User: Which surface of the target does this binder cover? The target is an ArsR family transcriptional regulator from Microbacterium.

Target sequence: MSSLPKSKPQIGGALDRGVAEDLARTLRAVADPTRLQILSIILGSLDERATVSQLADALGLRQPTVTHHVRILLDDGFITRQQDGKLGWLSVDPARRGAIEDFLQ

Starting minibinder: SKEEFVEELINKYWDKFVERVKELGGSADKMEVDDAFLDFLKAVTERVEEEDDDEKIEEIFEEQFPNLMKRAEELFNQ

Here is the predicted structure of the unmutated complex.
Amino acid sequence: MSSLPKSKPQIGGALDRGVAEDLARTLRAVADPTRLQILSIILGSLDERATVSQLADALGLRQPTVTHHVRILLDDGFITRQQDGKLGWLSVDPARRGAIEDFLQ
Amino acid sequence: SKEEFVEELINKYWDKFVERVKELGGSADKMEVDDAFLDFLKAVTERVEEEDDDEKIEEIFEEQFPNLMKRAEELFNQ
């Protein structure tokens, strides 16, 4: 438990280094025009989901390029993937949806 | 730049992988093909993240590519 100083310190304390590194990594995952477009397309799609093939067609990109960006979004927890039949469907992670919608306004 | 070089390698190895899948009678549209390539990308990008030398980056792809080829054979070679 700590108390506030009587006067403002000359300089403020730093964010924890580990927290800062995690935040920077997360922000870099969405600080990419293609990845923002992917998120926008998913949220605007029927049932708010899309396949890699649908994303590639919509963006005019090759499938492996989209797969690379999808991997980054998956690893950082912005989207999830679920198999339905023979297709892998990508959706925005529900915990992140509100923040993503705010970014895309 | 590193990102552009990595993208070129991803495209190069995708093309080689799909060529092999087709030789085995498979199709690039199959989810199992996407899964195999996603696993390959995960394996290489963990090592590529802290590497800046183009030659060493390509070596990482080359080291992992036989595993991808083996997956193609397991999926489609009766």

Advisor: It covers a helix carrying Gln63, Pro64, Thr67, His68 and Arg71, the loop residue Arg62, and neighbouring strands bearing Arg81, Gln83 and Gly88. The binder's first helix lays Ile10 and Trp14 against Pro64, while its second contributes Met31, Phe37, Leu38 and Leu41, with polar contacts around them. All structures and outcomes here are computed, so they are plausible but unverified by measurement. Each trial is compared with the reference, the best design so far.

User: How would you characterise the impact of Asp34Phe on the bound state?

Advisor: It is predicted to be destabilised. Asp34, on the binder's second helix, hydrogen bonds to the target's Gln63. The variant has no reliable placement, so its contacts are unknown, but a rigid aromatic ring may be too bulky for this polar spot.

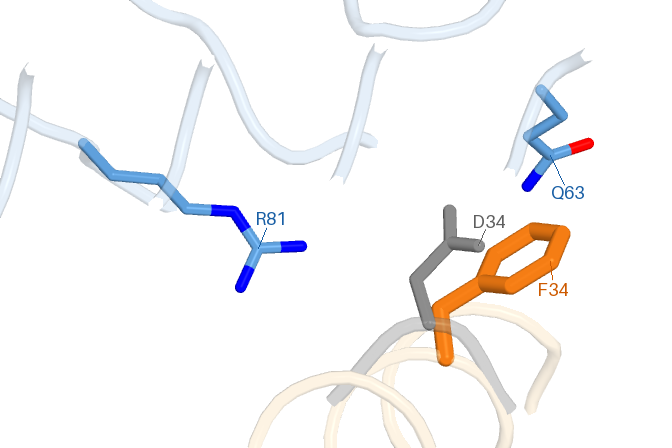
Asp34Phe laid onto the reference pose near Gln63 and Arg81, with the old side chain gray, the new one orange and target residues blue. Dashes in these pictures mark polar contacts in a single prediction; the text follows the consensus of the predictions, so the two can differ.

User: Should I expect Glu7Gln/Asp34Leu to boost binding?

Advisor: No, a decline is predicted. Glu7, on the binder's first helix, hydrogen bonds to the target's Thr65, and Asp34 to Gln63. The pair removes two negative charges facing an arginine-rich surface, and the model cannot settle on a complex. Neither substitution can be blamed individually.

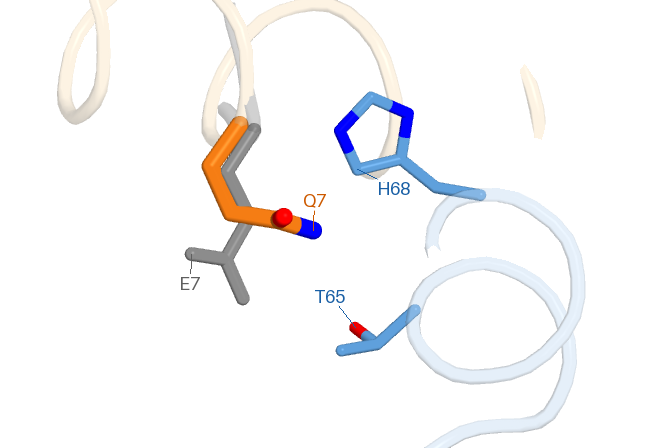
Glu7Gln laid onto the reference pose, with the target's Thr65 and His68.

User: Is Asp15Glu likely to strengthen binding?

Advisor: No, it probably weakens it, according to the model. Asp15, on the binder's first helix, forms a salt bridge with the target's Arg62. Glutamate keeps the charge, yet the docking becomes uncertain, suggesting that its extra methylene puts the carboxylate in a less useful place.

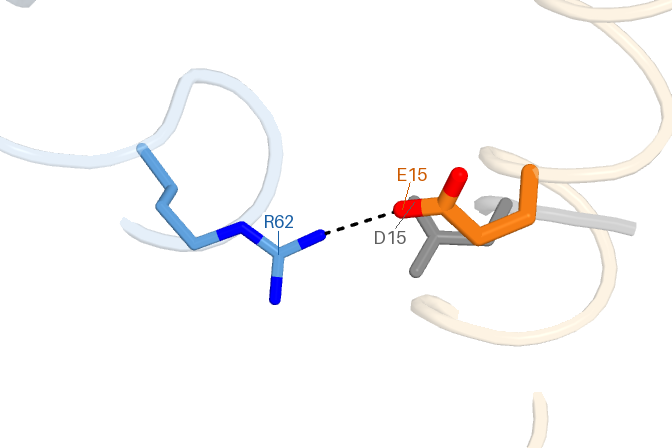
Asp15Glu beside the target's Arg62.

User: What does Met31Ile do to the bound state?

Advisor: It is predicted to be essentially unaltered, so Met31 stays. This second-helix residue rests on the target's strands at Arg81, Gln83 and Gly88. The shorter isoleucine keeps Arg81 and Gln83 but misses Gly88, apparently an affordable loss.

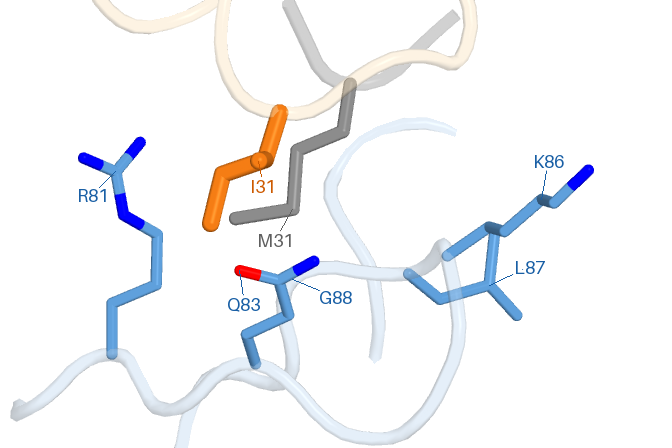
Met31Ile with the target's Arg81, Gln83, Lys86, Leu87 and Gly88.

User: Should I expect a boost from Asp34Asn?

Advisor: No, expect a decline. Asparagine is close to aspartate in size and could in principle keep the hydrogen bond to the target's Gln63, but no dependable pose emerges. The negative charge may matter in the present design, though no contacts are available to confirm that.

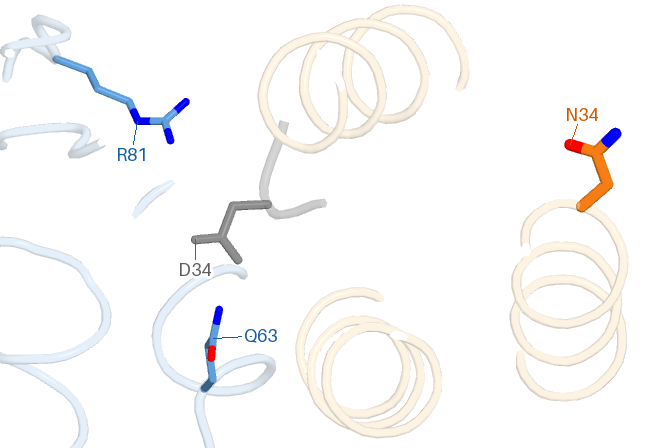
Asp34Asn laid onto the reference pose, with the target's Gln63 and Arg81.

User: Is Asp15Ser likely to tighten the interaction?

Advisor: No, weaker binding is predicted. Serine is short and neutral, so it cannot replace the salt bridge to the target's Arg62. That loss plausibly explains why the binder's position becomes unclear.

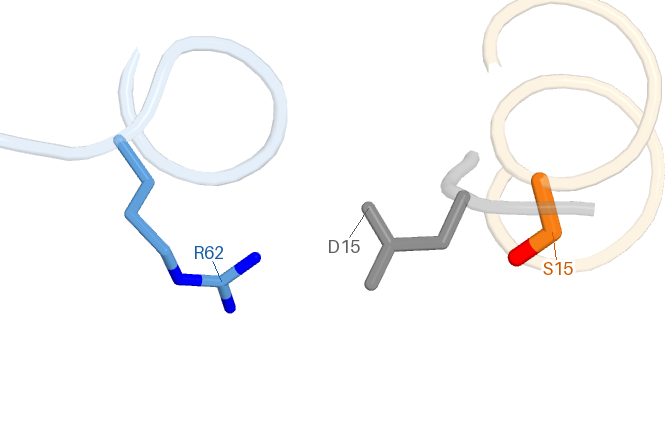
Asp15Ser beside the target's Arg62.

User: How would you characterise the impact of Asp34Thr/Lys42Asp?

Advisor: The modelled bound state is destabilised, with no trustworthy arrangement. Threonine replaces the carboxylate that bonds to the target's Gln63. Lys42, further along the binder's second helix, only grazes the target's Arg71 and Asp75, and reversing its charge could attract the former while repelling the latter. The two effects cannot be separated.

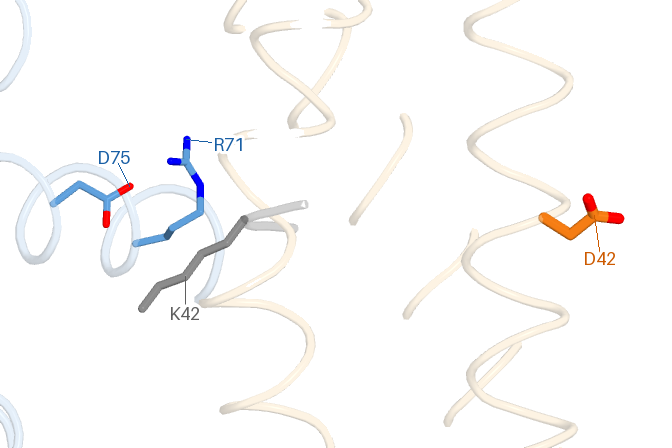
Lys42Asp laid onto the reference pose, with the target's Arg71 and Asp75.

User: Should I expect Asp35Ser/Phe37Leu to boost binding?

Advisor: No, the prediction is a decline. On the binder's second helix, Asp35 forms a salt bridge with the target's Arg81, and Phe37 lies against Pro64. The variant gives up both a charge pair and a ring suited to stacking on proline. Either loss could account for its poorly defined placement.

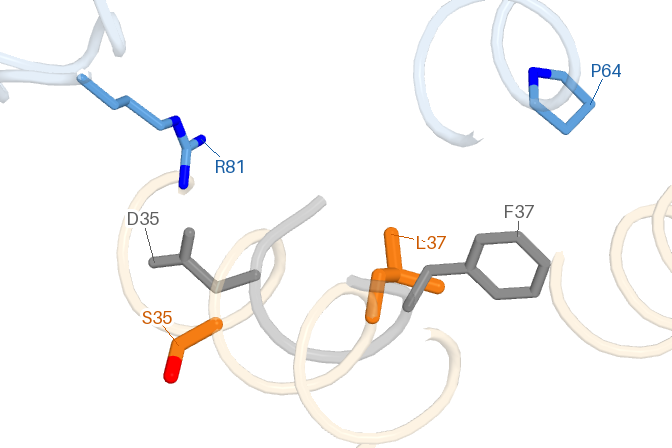
Asp35Ser/Phe37Leu laid onto the reference pose, with the target's Pro64 and Arg81.

User: Is Leu38Phe likely to strengthen binding?

Advisor: No, the model suggests it weakens it. Leu38, in the middle of the binder's second helix, nestles against the target's Thr67 and Arg71. Phenylalanine is also hydrophobic, but gives no convincing complex, perhaps because its broad ring does not fit there.

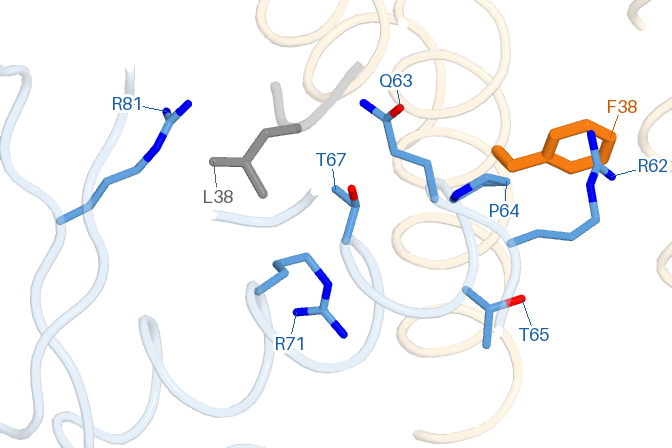
Leu38Phe laid onto the reference pose, with target residues including Thr67, Arg71 and Arg81.

User: What is the impact of Leu41Tyr on the bound state?

Advisor: It is computed to be about as stable as before, and Leu41 is kept. From the binder's second helix, leucine touches the target's Thr67 and His68. Tyrosine stays against His68 and adds a hydrogen bond to it, but loses Thr67. The gain and loss seem to cancel.

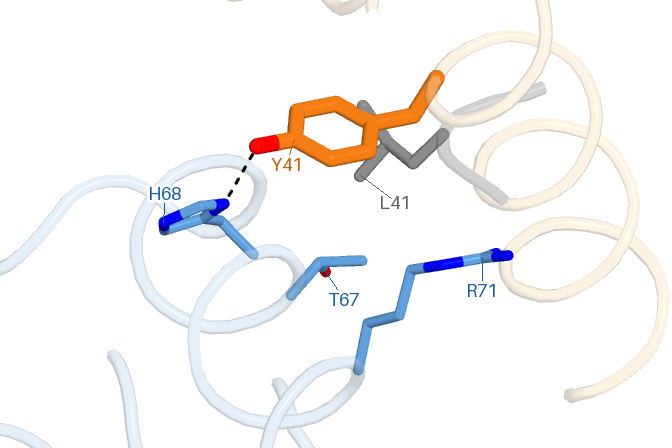
Leu41Tyr with the target's Thr67, His68 and Arg71.

User: Should I expect Asp15Leu to improve binding?

Advisor: No, expect it to fall. Leucine resembles aspartate in shape but offers the target's Arg62 no charge, and the binder finds no clear position. Hydrophobic contact seems a poor replacement for this salt bridge.

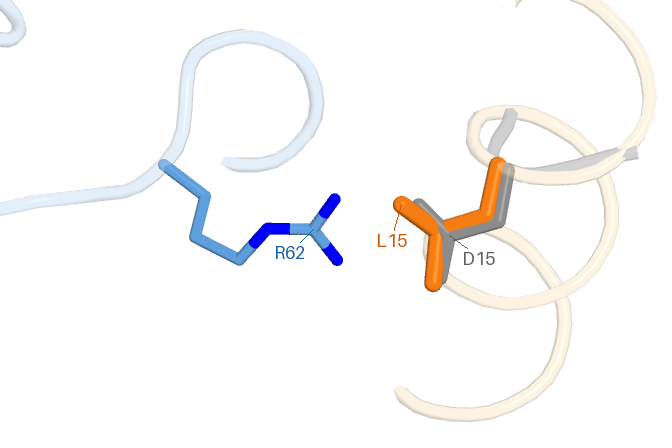
Asp15Leu laid onto the reference pose, with the target's Arg62.

User: Is Asp15Asn likely to strengthen it?

Advisor: No, it is predicted to weaken binding, again leaving the pose in doubt. Asparagine preserves size and polarity without the charge, whereas glutamate preserves charge without the size. Together with serine and leucine, they suggest that the target's Arg62 needs a negative charge at aspartate's reach.

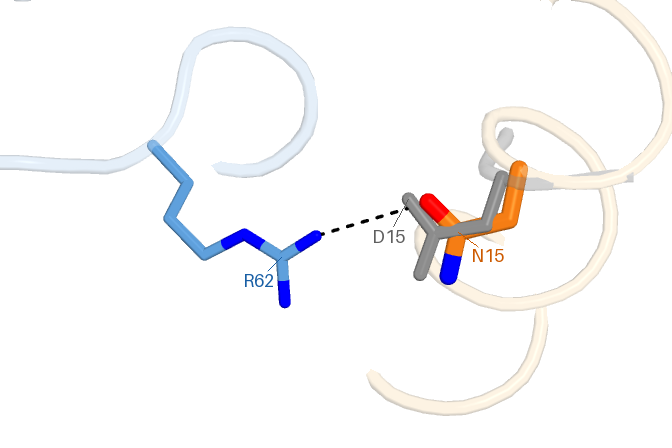
Asp15Asn beside the target's Arg62.

User: How does Leu38Ile/Lys70Glu affect the bound state?

Advisor: It is predicted to be destabilised, with no credible docking. Isoleucine branches closer to the backbone than leucine, which could spoil the fit against the target's Thr67 and Arg71. Lys70, on the binder's third helix, has no persistent target contact, but its charge reversal might act indirectly, so the cause stays open.

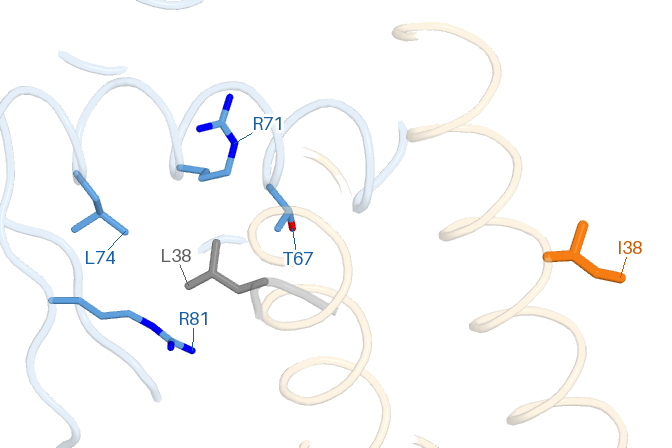
Leu38Ile laid onto the reference pose, with the target's Thr67, Arg71, Leu74 and Arg81.

User: Should I expect Leu38Met to boost binding?

Advisor: Yes, a boost is predicted, and this becomes the reference. Methionine keeps leucine's contacts with the target's Thr67 and Arg71 and extends to Leu74. The binder's Asp34 also gains a hydrogen bond to Thr67. A flexible, unbranched chain can probably follow this surface better than a ring or a branched one.

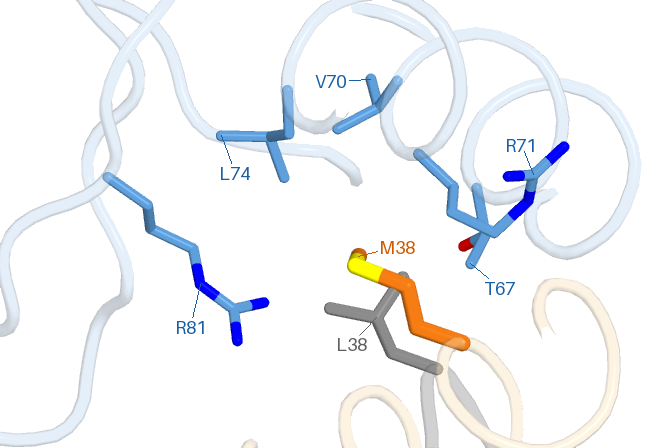
Leu38Met with the target's Thr67, Val70, Arg71, Leu74 and Arg81.

User: Is Met31Phe likely to strengthen binding?

Advisor: Yes, the model favors it, and it joins Met38 in the reference. Phenylalanine retains the target's Arg81, Gln83 and Gly88, adds Leu87, and forms a backbone-to-backbone hydrogen bond with Lys86. The binder's Met38 meanwhile trades Arg71 for Val70 and Arg81. A flat ring seems to cover these strands more fully than methionine or isoleucine, perhaps helped by Gly88 having no side chain in the way.

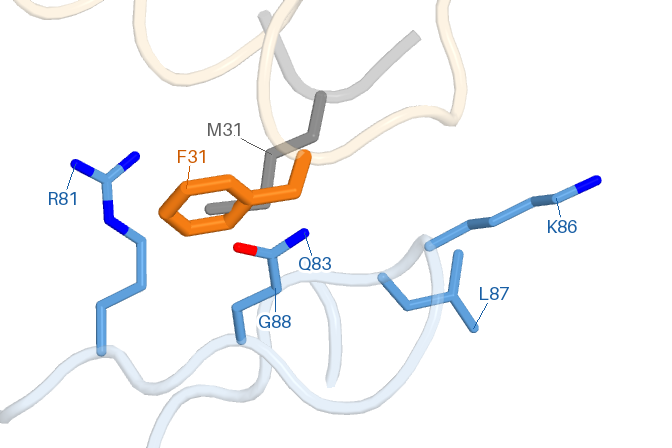
Met31Phe with the target's Arg81, Gln83, Lys86, Leu87 and Gly88.

User: How would you characterise the impact of Asp35His on the bound state?

Advisor: It is predicted to be greatly destabilised. Asp35 both leans on the target's Arg81 and forms a salt bridge with it. Histidine makes no lasting target contact, and the binder adopts a different pose. That charge pair therefore looks like an anchor, consistent with the result for the variant containing Ser35.

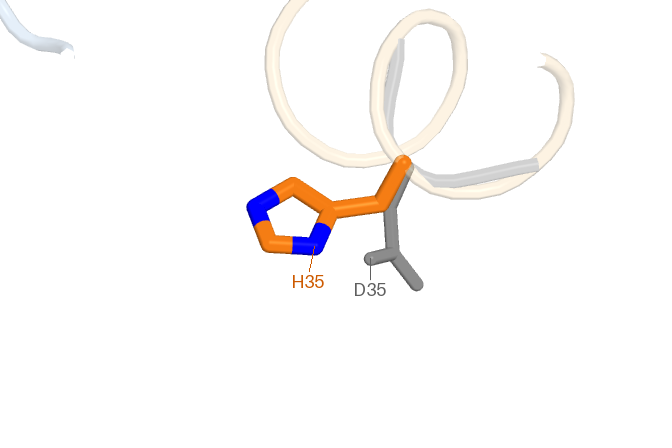
Asp35His with the earlier binder laid onto the variant's pose, where no target residue is near enough to be drawn.

User: Should I expect Asp34Asn to boost binding in the current reference?

Advisor: No, expect no real change, so Asp34 stays. Here it hydrogen bonds to the target's Thr67 and forms a salt bridge with Arg81. Asparagine bonds to Gln63 instead, and the binder's Met38 loses Val70. The same substitution is unfavorable in the starting design, so Phe31 and Met38 may make this charge dispensable.

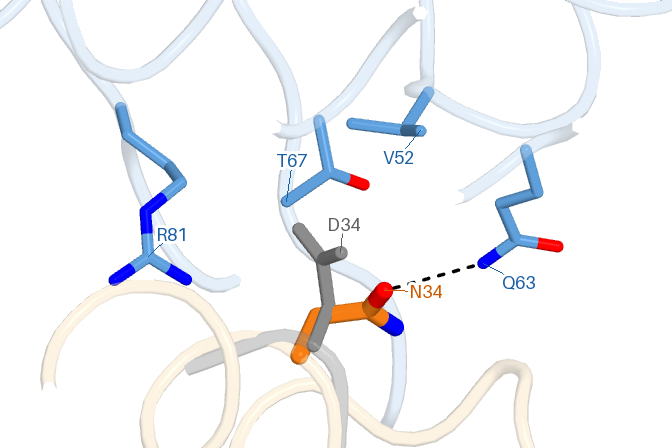
Asp34Asn with the target's Val52, Gln63, Thr67 and Arg81.

User: Is Lys30Asn/Asp34Gln likely to strengthen binding?

Advisor: Yes, stronger binding is predicted, and both are carried forward. Lys30, in the binder's loop, brushes the target's Lys86. Asn30 only skims Gln83 and Lys86, but may relieve repulsion between the lysines. Gln34 exchanges aspartate's hydrogen bond and salt bridge for packing against the target's Val52 and Thr67.

The pose also shifts. The binder's Trp14 gains a hydrogen bond to Gln63, Ser27 meets Lys86, and Asp29 meets Thr51. The hydrogen bonds from Glu7 to Thr65 and from Phe31's backbone to Lys86 disappear, as does Ile10's contact with His68. Neither substitution can take the credit alone.

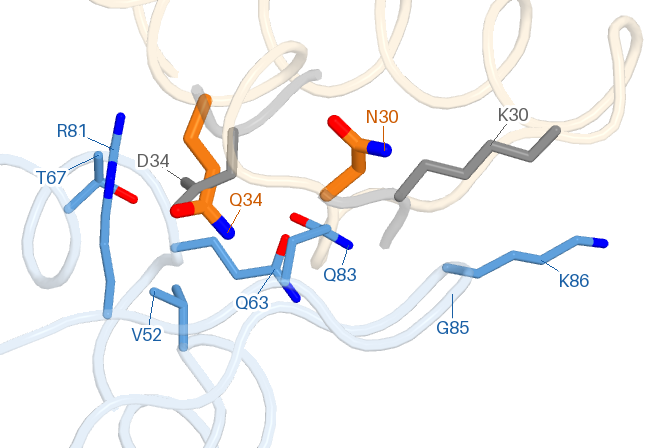
Lys30Asn/Asp34Gln with target residues including Val52, Thr67, Arg81, Gln83 and Lys86.

User: Which design is best overall?

Advisor: The one carrying Lys30Asn/Met31Phe/Asp34Gln/Leu38Met. It is predicted to bind far better than the starting design, with a confidently modelled interface.

Final sequence: SKEEFVEELINKYWDKFVERVKELGGSADNFEVQDAFMDFLKAVTERVEEEDDDEKIEEIFEEQFPNLMKRAEELFNQ

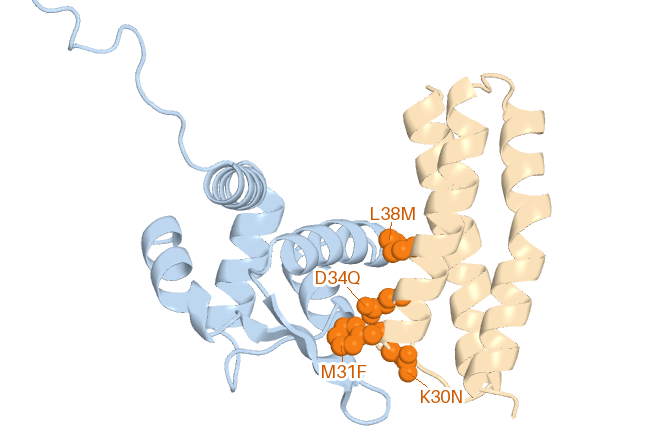
The whole final complex, with the target pale blue, the binder pale orange and side chains that differ from the start as orange spheres.

User: What does this target want from a binder?

Advisor: The predictions favor aspartates at binder positions 15 and 35. In the final model, Asp15 pairs with the target's Arg62, and Asp35 with Arg71 and Arg81. They also favor an aromatic ring at 31, spread over the strands from Arg81 to Leu90, and a flexible methionine at 38 against Thr67 and Arg71.

The binder's Ile10, Trp14 and Phe37 surround the target's Pro64, and its Asp29 hydrogen bonds to Val52, Ser53 and Gly88, though none is tested alone. Position 34 depends on context: aspartate is preferred at the start, while glutamine, accompanied by Asn30, is favored once Phe31 and Met38 are present. Position 41 accepts leucine or tyrosine.

The predictions argue against lengthening or neutralising Asp15, removing Asp35's charge, and placing phenylalanine at 34 or 38.